The starting design was a nanobody directed at a BFN domain-containing protein from the Bacteroidota/Chlorobiota group.

Target sequence: MKKKRLEIVGMSYSQSQTGAYALILGSPGEKRRLPIIIGGAEAQSIAMELEKMKPARPLTHDLFKSLADHFMISVKEVLINKFEEGIFFSVLLCEHLGEITEIDSRTSDAVAIALRFNCPIFVDEAILEEAGIVMEDEPIGEDPEADIELPKTRKSKSQYADFTEAQLNEMLKVAIEKENYEEASHLRDELSKRNLE

Starting nanobody: QVQLQESGGGLVQPGGSLRLSCAASGSTIGGRLVGWYRQAPGKQREPVAISFNEDGTGYAEPVKGRFTISRDNAQNKVYLQMNSLKPEDTAVYYCWLRRLSSKPRSWGQGTQVTVSS

The predicted pose of the binder on its target:
């Protein structure tokens, strides 16, 4: 199982899911990019760390880093190791007192954590083959009207699986504000499904 | 081409307040990183504040609690409210916008802030 190192190419607002962002990962010399839909909170966390800025209060990922540091836990790497139904799965390779543990994580959280530990991010090459898309070096950043087109999940019902109810409610608020009523309808349907239990 | 124009700088006494404004044209600021840097005489340009969308803000340590960044995506403007100003805050303040993290920031021309008795 070969793995490939990725770096953050950038983030862009998602036109396909109001209130969401596309996190773009890539490798030097590689034309394919791995686009990952993430929520606004994770995008904020990543952006703050990339810009070396501190919010007024620690974000969740800052708290994670502080807790890990206090107990001498380090994150050695992140591996994106599964892609199912449009959802990326990652593991954190953690070390404490010489003991190695892998911890399951959403890829958005894993990237935010990797930035704080300054550790490498890898992907199984098979996933890059399946979910990667060829992009021009600057297709998003040089076209002010362009947004990232992301791979659609064939199981559209799971497109919201990585979002909490709170995130879905925020996305719904934004969709209504932007008069994107088709997206608002999809969000209401998802929220209704979660509340019927 | 993105164009950024700062305004609102000036001379103010210590403890005073100023509000900087930055008007963007050629690109919308919605969904994008915007912020402020400053450059004091004889020093390198340093970060001041960042706004990620409507709710996420961050600050450099020396200004935390005194400065507030805000944005108006509909008016395509970025603001920096500066309170409790100190002589150490004397600098040229630059508005910036960044489309992708791997791309250079687009910069404004700067506005002078001088804090002196």
């Amino acid at each position: 199982m070969k793995k490939k190192r990725l770096e953050i190419v950038g983030m862009s607002y998602s036109q396909s899911q109001t209130g969401a962002y596309a996190l773009i990962l890539g490798s030097p010399g590689e034309k394919r990019r791995l686009p990952i839909i993430i929520g606004g909170a994770e995008a904020q966390s990543i952006a703050m760390e990339l810009e070396k800025m501190k919010p007024a209060r620690p974000l969740t990922h800052d708290l994670f880093k502080s807790l890990a540091d206090h107990f001498m836990i380090s994150v050695k790497e992140v591996l994106i190791n599964k892609f199912e139904e449009g959802i990326f799965f990652s593991v954190l390779l953690c070390e404490h007192l010489g003991e190695i543990t892998e911890i399951d994580s959403r890829t958005s959280d894993a990237v935010a954590i990797a930035l704080r530990f300054n550790c490498p991010i890898f992907v199984d090459e098979a996933i890059l083959e399946e979910a990667g898309i060829v992009m021009e070096d600057e297709p998003i950043g040089e076209d002010p009207e362009a947004d990232i087109e992301l791979p659609k999940t064939r199981k559209s019902k799971s497109q919201y699986a990585d979002f909490t109810e709170a995130q879905l409610n925020e996305m719904l608020k934004v969709a209504i504000e932007k008069e994107n009523y088709e997206e608002a309808s999809h969000l209401r349907d998802e929220l209704s499904k979660r509340n019927l239990e | 081409q993105v164009q950024l124009q700062e305004s609102g700088g000036g001379l103010v006494q210590p403890g005073g307040s100023l509000r900087l404004s930055c008007a963007a044209s050629g690109s919308t600021i919605g969904g994008r990183l915007v912020g402020w840097y400053r450059q004091a005489p004889g020093k390198q340009r340093e970060p001041v504040a960042i706004s990620f969308n409507e709710d996420g803000t961050g600050y450099a340590e020396p200004v935390k609690g005194r400065f507030t960044i805000s944005r108006d995506n509909a008016q395509n403007k970025v603001y920096l409210q500066m309170n409790s100003l100190k002589p150490e805050d004397t600098a040229v303040y630059y508005c910036w916008l960044r489309r992708l993290s791997s791309k250079p920031r687009s910069w404004g021309q700067g506005t002078q802030v001088t804090v002196s008795s």

The structures and effects described here are a model's predictions, plausible but untested. Numbering is sequential along each chain, with no antibody scheme.

The binder's L33, I50 and F52 lay against the target helix bearing A43, Q44, A47, M48 and E51, while its R98 and R105 formed salt bridges with E51. Binder Y59 paired backbones with target K54, CDR3 touched the strand at V9 and G10, and binder R32 and R99 reached P144 in an acidic target loop.

## Mutant 1: F52->I

Predicted binding was greatly improved by F52->I in CDR2. The phenylalanine had covered target Y21, A43, Q44 and A47, whereas isoleucine kept only Q44 and A47. Nearby, binder L33 and N53 gained contacts with target Y13, and binder D55 with Q15. The smaller side chain may have let these neighbors settle, though the contacts do not establish this. This mutant became the current lead.

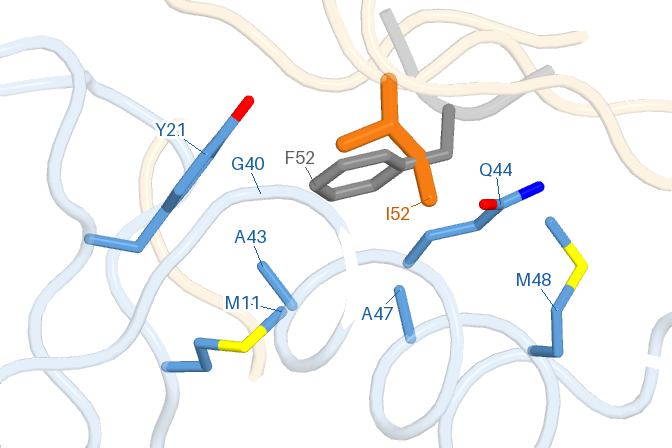
F52->I near target Y21, Q44 and A47, with the old side chain gray, the new one orange and target residues blue. Each close-up shows one of several predicted models, with close polar atoms joined by dashes; a bond that most other predictions lack is treated as absent in the text.

## Mutant 2: T57->I and S102->N

Together, T57->I and S102->N were computed to be strongly unfavorable. Binder T57 had only grazed target Q44, M48 and P55, as S102 had V9 and G10. The mutant could not be placed reliably on the target, so neither change could be singled out, and both were dropped.

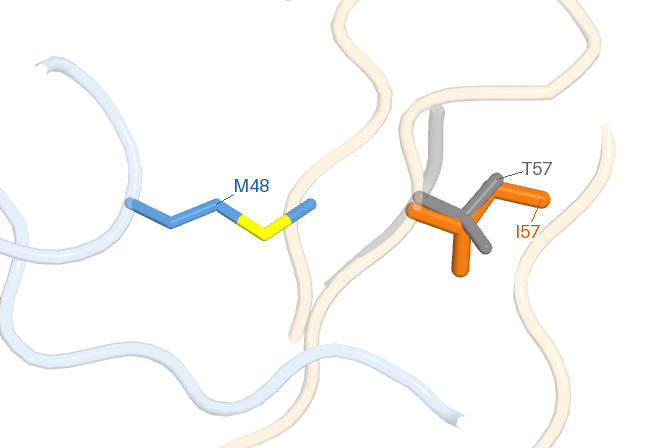
T57->I beside target M48.

## Mutant 3: G56->I

With G56->I in CDR2, predicted affinity was lower. Glycine had just brushed target Q44; isoleucine pressed against Y21, G40 and Q44. The binder shifted, losing the hydrogen bonds from its N53 and D55 to target Y13 and Q15. The added bulk probably displaced the loop, and glycine was kept.

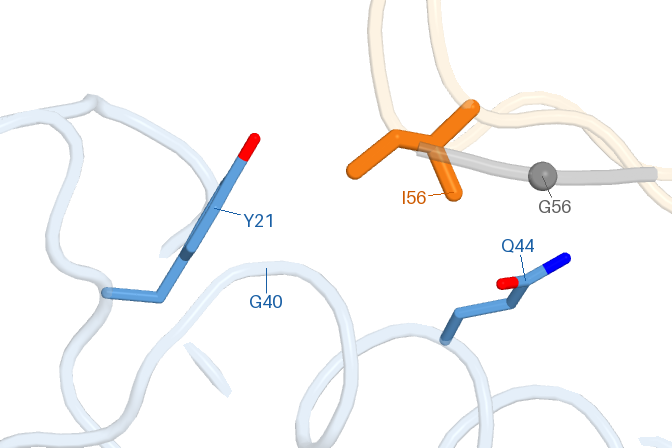
G56->I with target Y21, G40 and Q44.

## Mutant 4: Y59->H

Y59->H reduced predicted binding. Histidine preserved this CDR2 position's backbone hydrogen bond with target K54, but binder R99 and S101 lost theirs with Y13 and M11. The local contacts do not explain that distant effect. Tyrosine stayed.

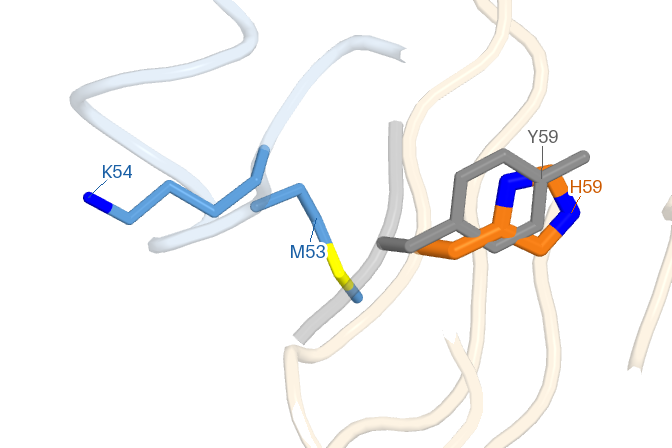
Y59->H next to target M53 and K54.

## Mutant 5: S27->R

Predicted affinity was higher with S27->R in CDR1. Serine had made no lasting contact, while arginine formed a salt bridge with target D143, lay against E145 and hydrogen-bonded to its backbone. Binder R32 also gained salt bridges with E145 and D147. A long, positive side chain apparently suited this acidic loop, and the mutant became the current lead.

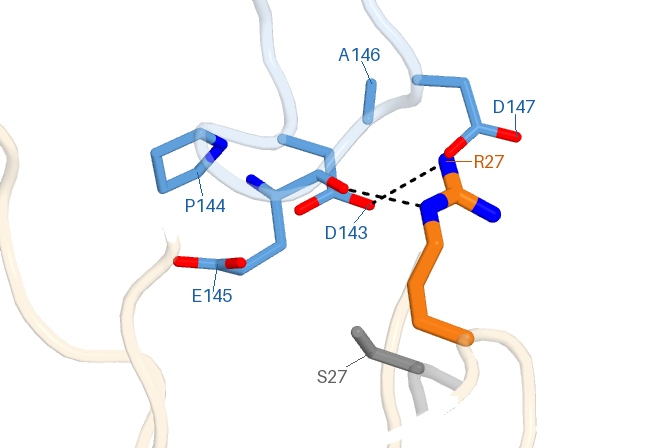
S27->R at the target loop from D143 to D147.

## Mutant 6: L33->H and I50->V

Combining L33->H and I50->V left predicted binding much reduced. Binder L33 had rested on target Y13 and E51; histidine touched A47 and hydrogen-bonded to E51 but left Y13. The shorter valine kept E51 and M53 but no longer reached M48. Either loss of nonpolar contact could have mattered, and neither change was kept.

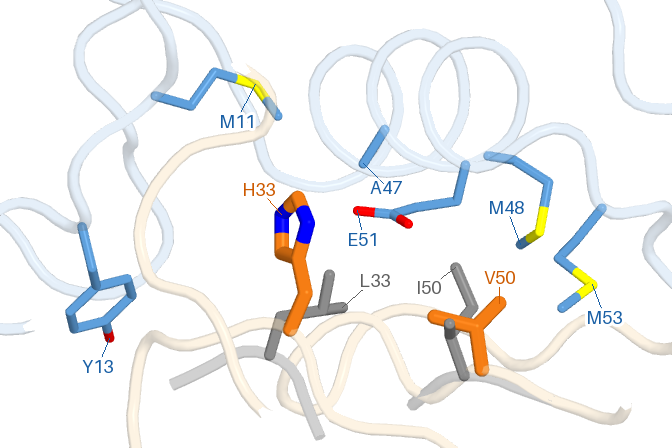
L33->H and I50->V among target Y13, A47, M48, E51 and M53.

## Mutant 7: R98->S and K103->R

The CDR3 pair R98->S and K103->R was computed to be highly unfavorable. Serine gave up both the salt bridge with target E51 and the packing on Y13. Arginine at 103 formed a salt bridge with E138, which lysine had scarcely reached. Losing R98 is the likelier cause, although the changes were not separated. The current lead stood.

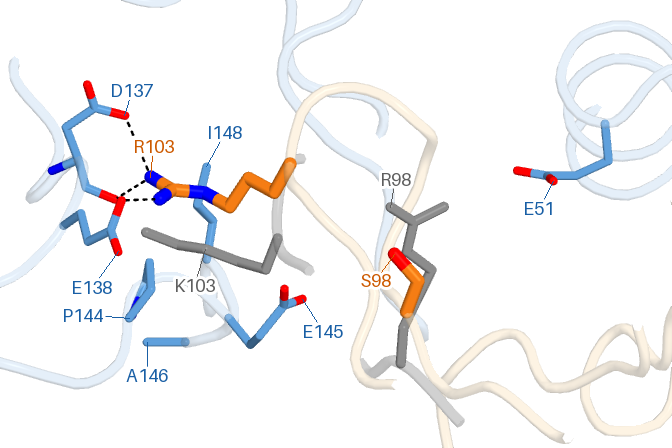
R98->S and K103->R with target E51, E138 and P144.

## Mutant 8: R27->S and R98->K

Predicted affinity was far lower with R27->S and R98->K. Serine surrendered the contacts with target D143 and E145, undoing the gain of mutant 5. Lysine kept the E51 salt bridge but lost Y13, hinting that arginine's flat end group contributed more than charge. Both arginines were retained.

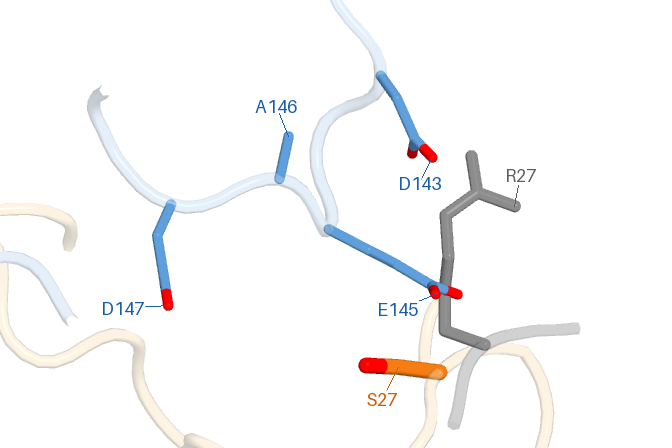
R27->S near target D143, E145 and D147.

## Mutant 9: I52->F

The reversal I52->F sharply reduced predicted binding. Isoleucine in the current lead touched target Y21 and A47, and phenylalanine added A43 and Q44. However, binder L33 lost Y13, G31 lost its backbone pairing with S14, and R27 lost its hydrogen bond to E145. The ring may have gained local contact at CDR1's expense, so isoleucine stayed.

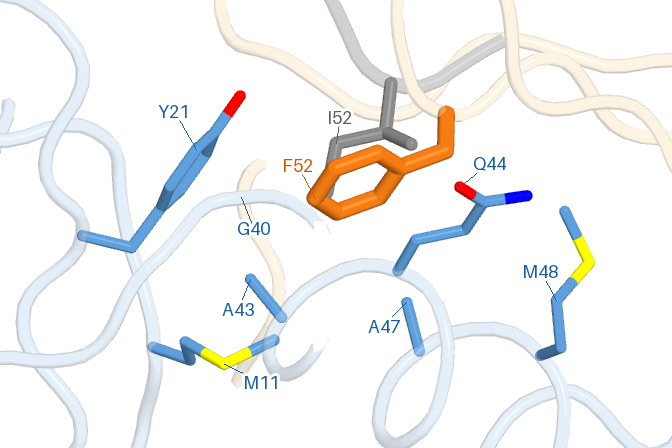
I52->F against target Y21, A43, Q44 and A47.

## Mutant 10: P104->D

P104->D in CDR3 was computed to be very unfavorable. Proline had lightly touched target P144 and E145, and aspartate held no contact. The binder moved, breaking its R27 salt bridge with D143. Repulsion from the acidic loop or loss of proline's rigidity could account for this, and the change was discarded.

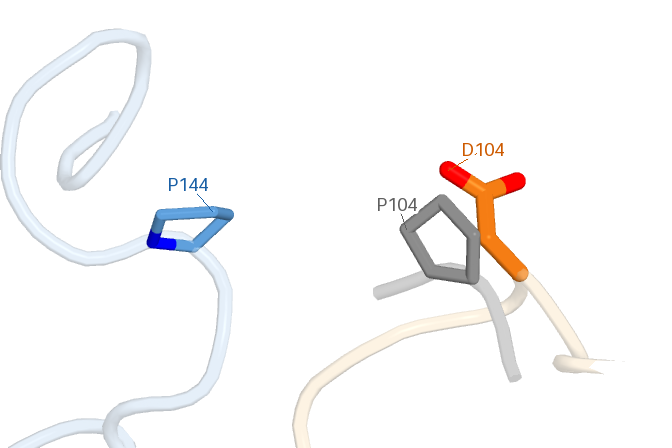
P104->D beside target P144.

## Mutant 11: N53->M

Predicted binding fell steeply with N53->M in CDR2. Asparagine had hydrogen-bonded to target Y21 and the Y13 backbone and leaned on Q15. Methionine lay against Y21, A43 and Q44 instead, and several CDR1 contacts disappeared. Nonpolar packing seemed a poor substitute for the polar links, so asparagine remained.

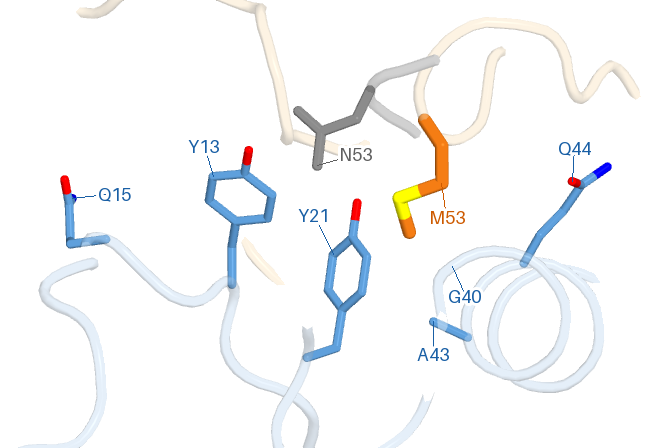
N53->M among target Y13, Q15, Y21, A43 and Q44.

## Mutant 12: I52->F and L100->F

Made together, I52->F and L100->F gave higher predicted affinity. Binder F52 added target Y13, A43 and Q44 to isoleucine's Y21 and A47. In CDR3, F100 kept leucine's contact with S12 and also reached I148, although binder N53 lost Y13 and Q15.

This mutant differed from mutant 9 only at position 100, so F100 made the difference when F52 was present. Its larger ring may have helped by spanning two target loops. Both changes entered the current lead.

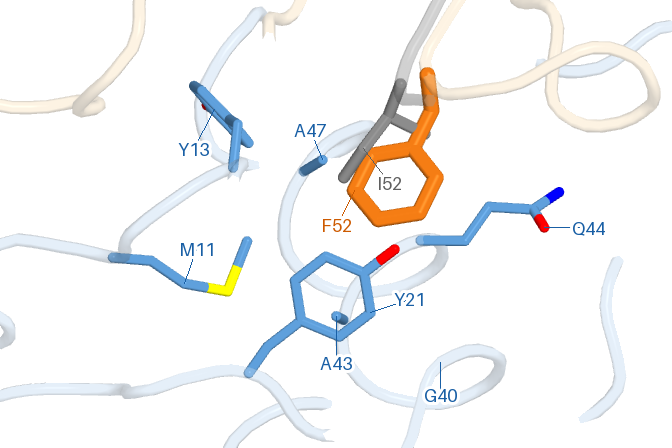
I52->F with target Y13, Y21, A43, Q44 and A47.

## Mutant 13: G58->H

For G58->H in CDR2, predicted affinity was much lower. Glycine had sat in faint contact with target M48, M53, K54 and P55, and histidine yielded no trustworthy binding arrangement. There was probably no room for a ring, and glycine was kept.

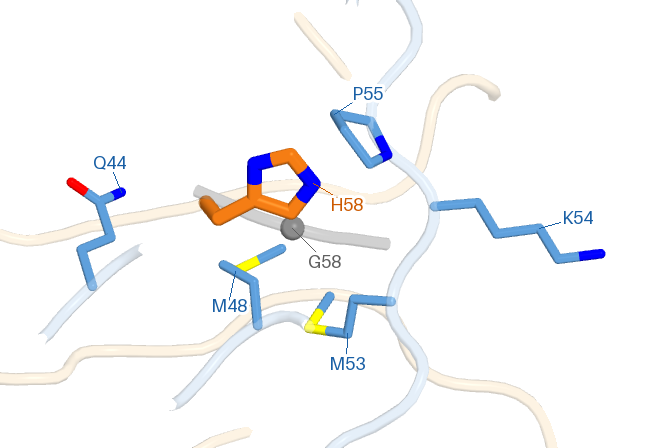
G58->H near target M48, M53, K54 and P55.

## Mutant 14: K103->T

K103->T left predicted binding essentially unchanged. Threonine lost lysine's salt bridge with target E138 and its contact with P144, and binder R99 lost its salt bridge with D147. These interactions apparently contributed little overall. With nothing gained, the current lead kept lysine.

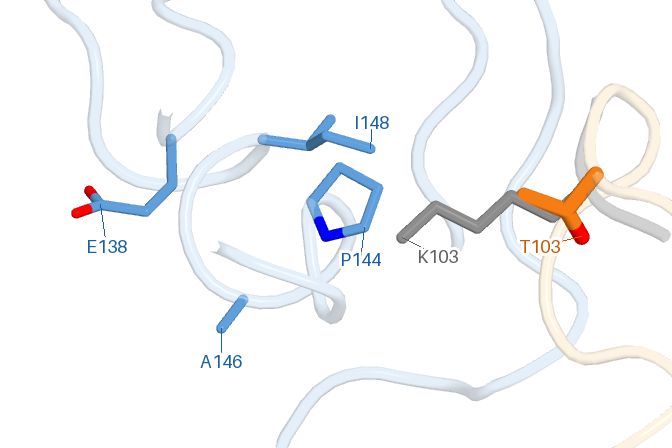
K103->T near target E138 and P144.

## Mutant 15: G56->N and G58->N

The double change G56->N and G58->N was computed to be strongly unfavorable. Where the glycines had only skimmed the target, binder N56 hydrogen-bonded to Y21, and N58 hydrogen-bonded to Q44 and pressed on M48. The binder shifted, and its L33 and R27 lost their packing on Y13 and E145. As in mutants 3 and 13, crowding is a plausible cause. Neither change was adopted.

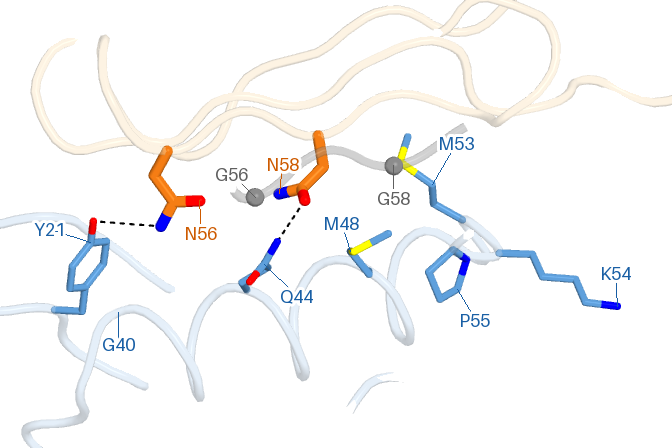
G56->N and G58->N with target Y21, Q44 and M48.

## What the predictions favor

The best design was mutant 12, with a confidently modelled interface and predicted affinity far higher than the start's. It carried S27->R and L100->F, with position 52 back at phenylalanine.

Final nanobody: QVQLQESGGGLVQPGGSLRLSCAASGRTIGGRLVGWYRQAPGKQREPVAISFNEDGTGYAEPVKGRFTISRDNAQNKVYLQMNSLKPEDTAVYYCWLRRFSSKPRSWGQGTQVTVSS

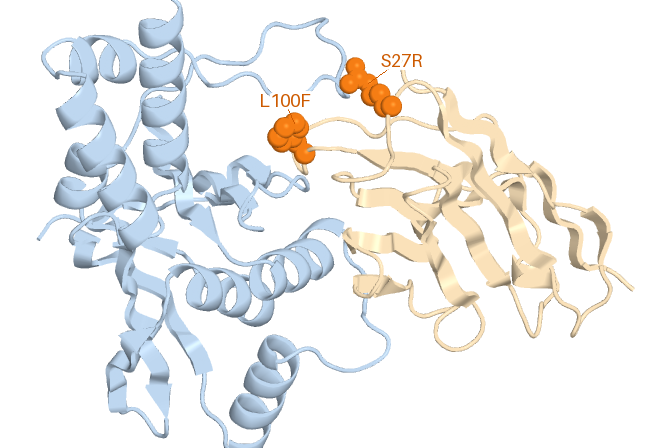
The final complex, with the target pale blue, the binder pale orange and side chains that differ from the start as orange spheres.

The predictions favor a binder that covers the target's helix and Y13 with nonpolar side chains and meets its acids with arginine. Binder L33, I50 and residue 52 supplied that cover, R27 engaged D143 and E145, and R98 joined E51 to Y13. The choice at 52 depended on context: isoleucine was preferred alongside L100, but phenylalanine served well with F100 reaching target S12 and I148. Binder Y59, R99 and S101 added backbone pairing with K54, Y13 and M11, while the K103 salt bridge was dispensable.

The predictions argue against adding side chains at binder G56 or G58, swapping polar N53 for methionine, replacing Y59 with histidine, or putting aspartate at 104 beside the acidic loop. New local contacts often failed to help when they came with a loosened CDR1.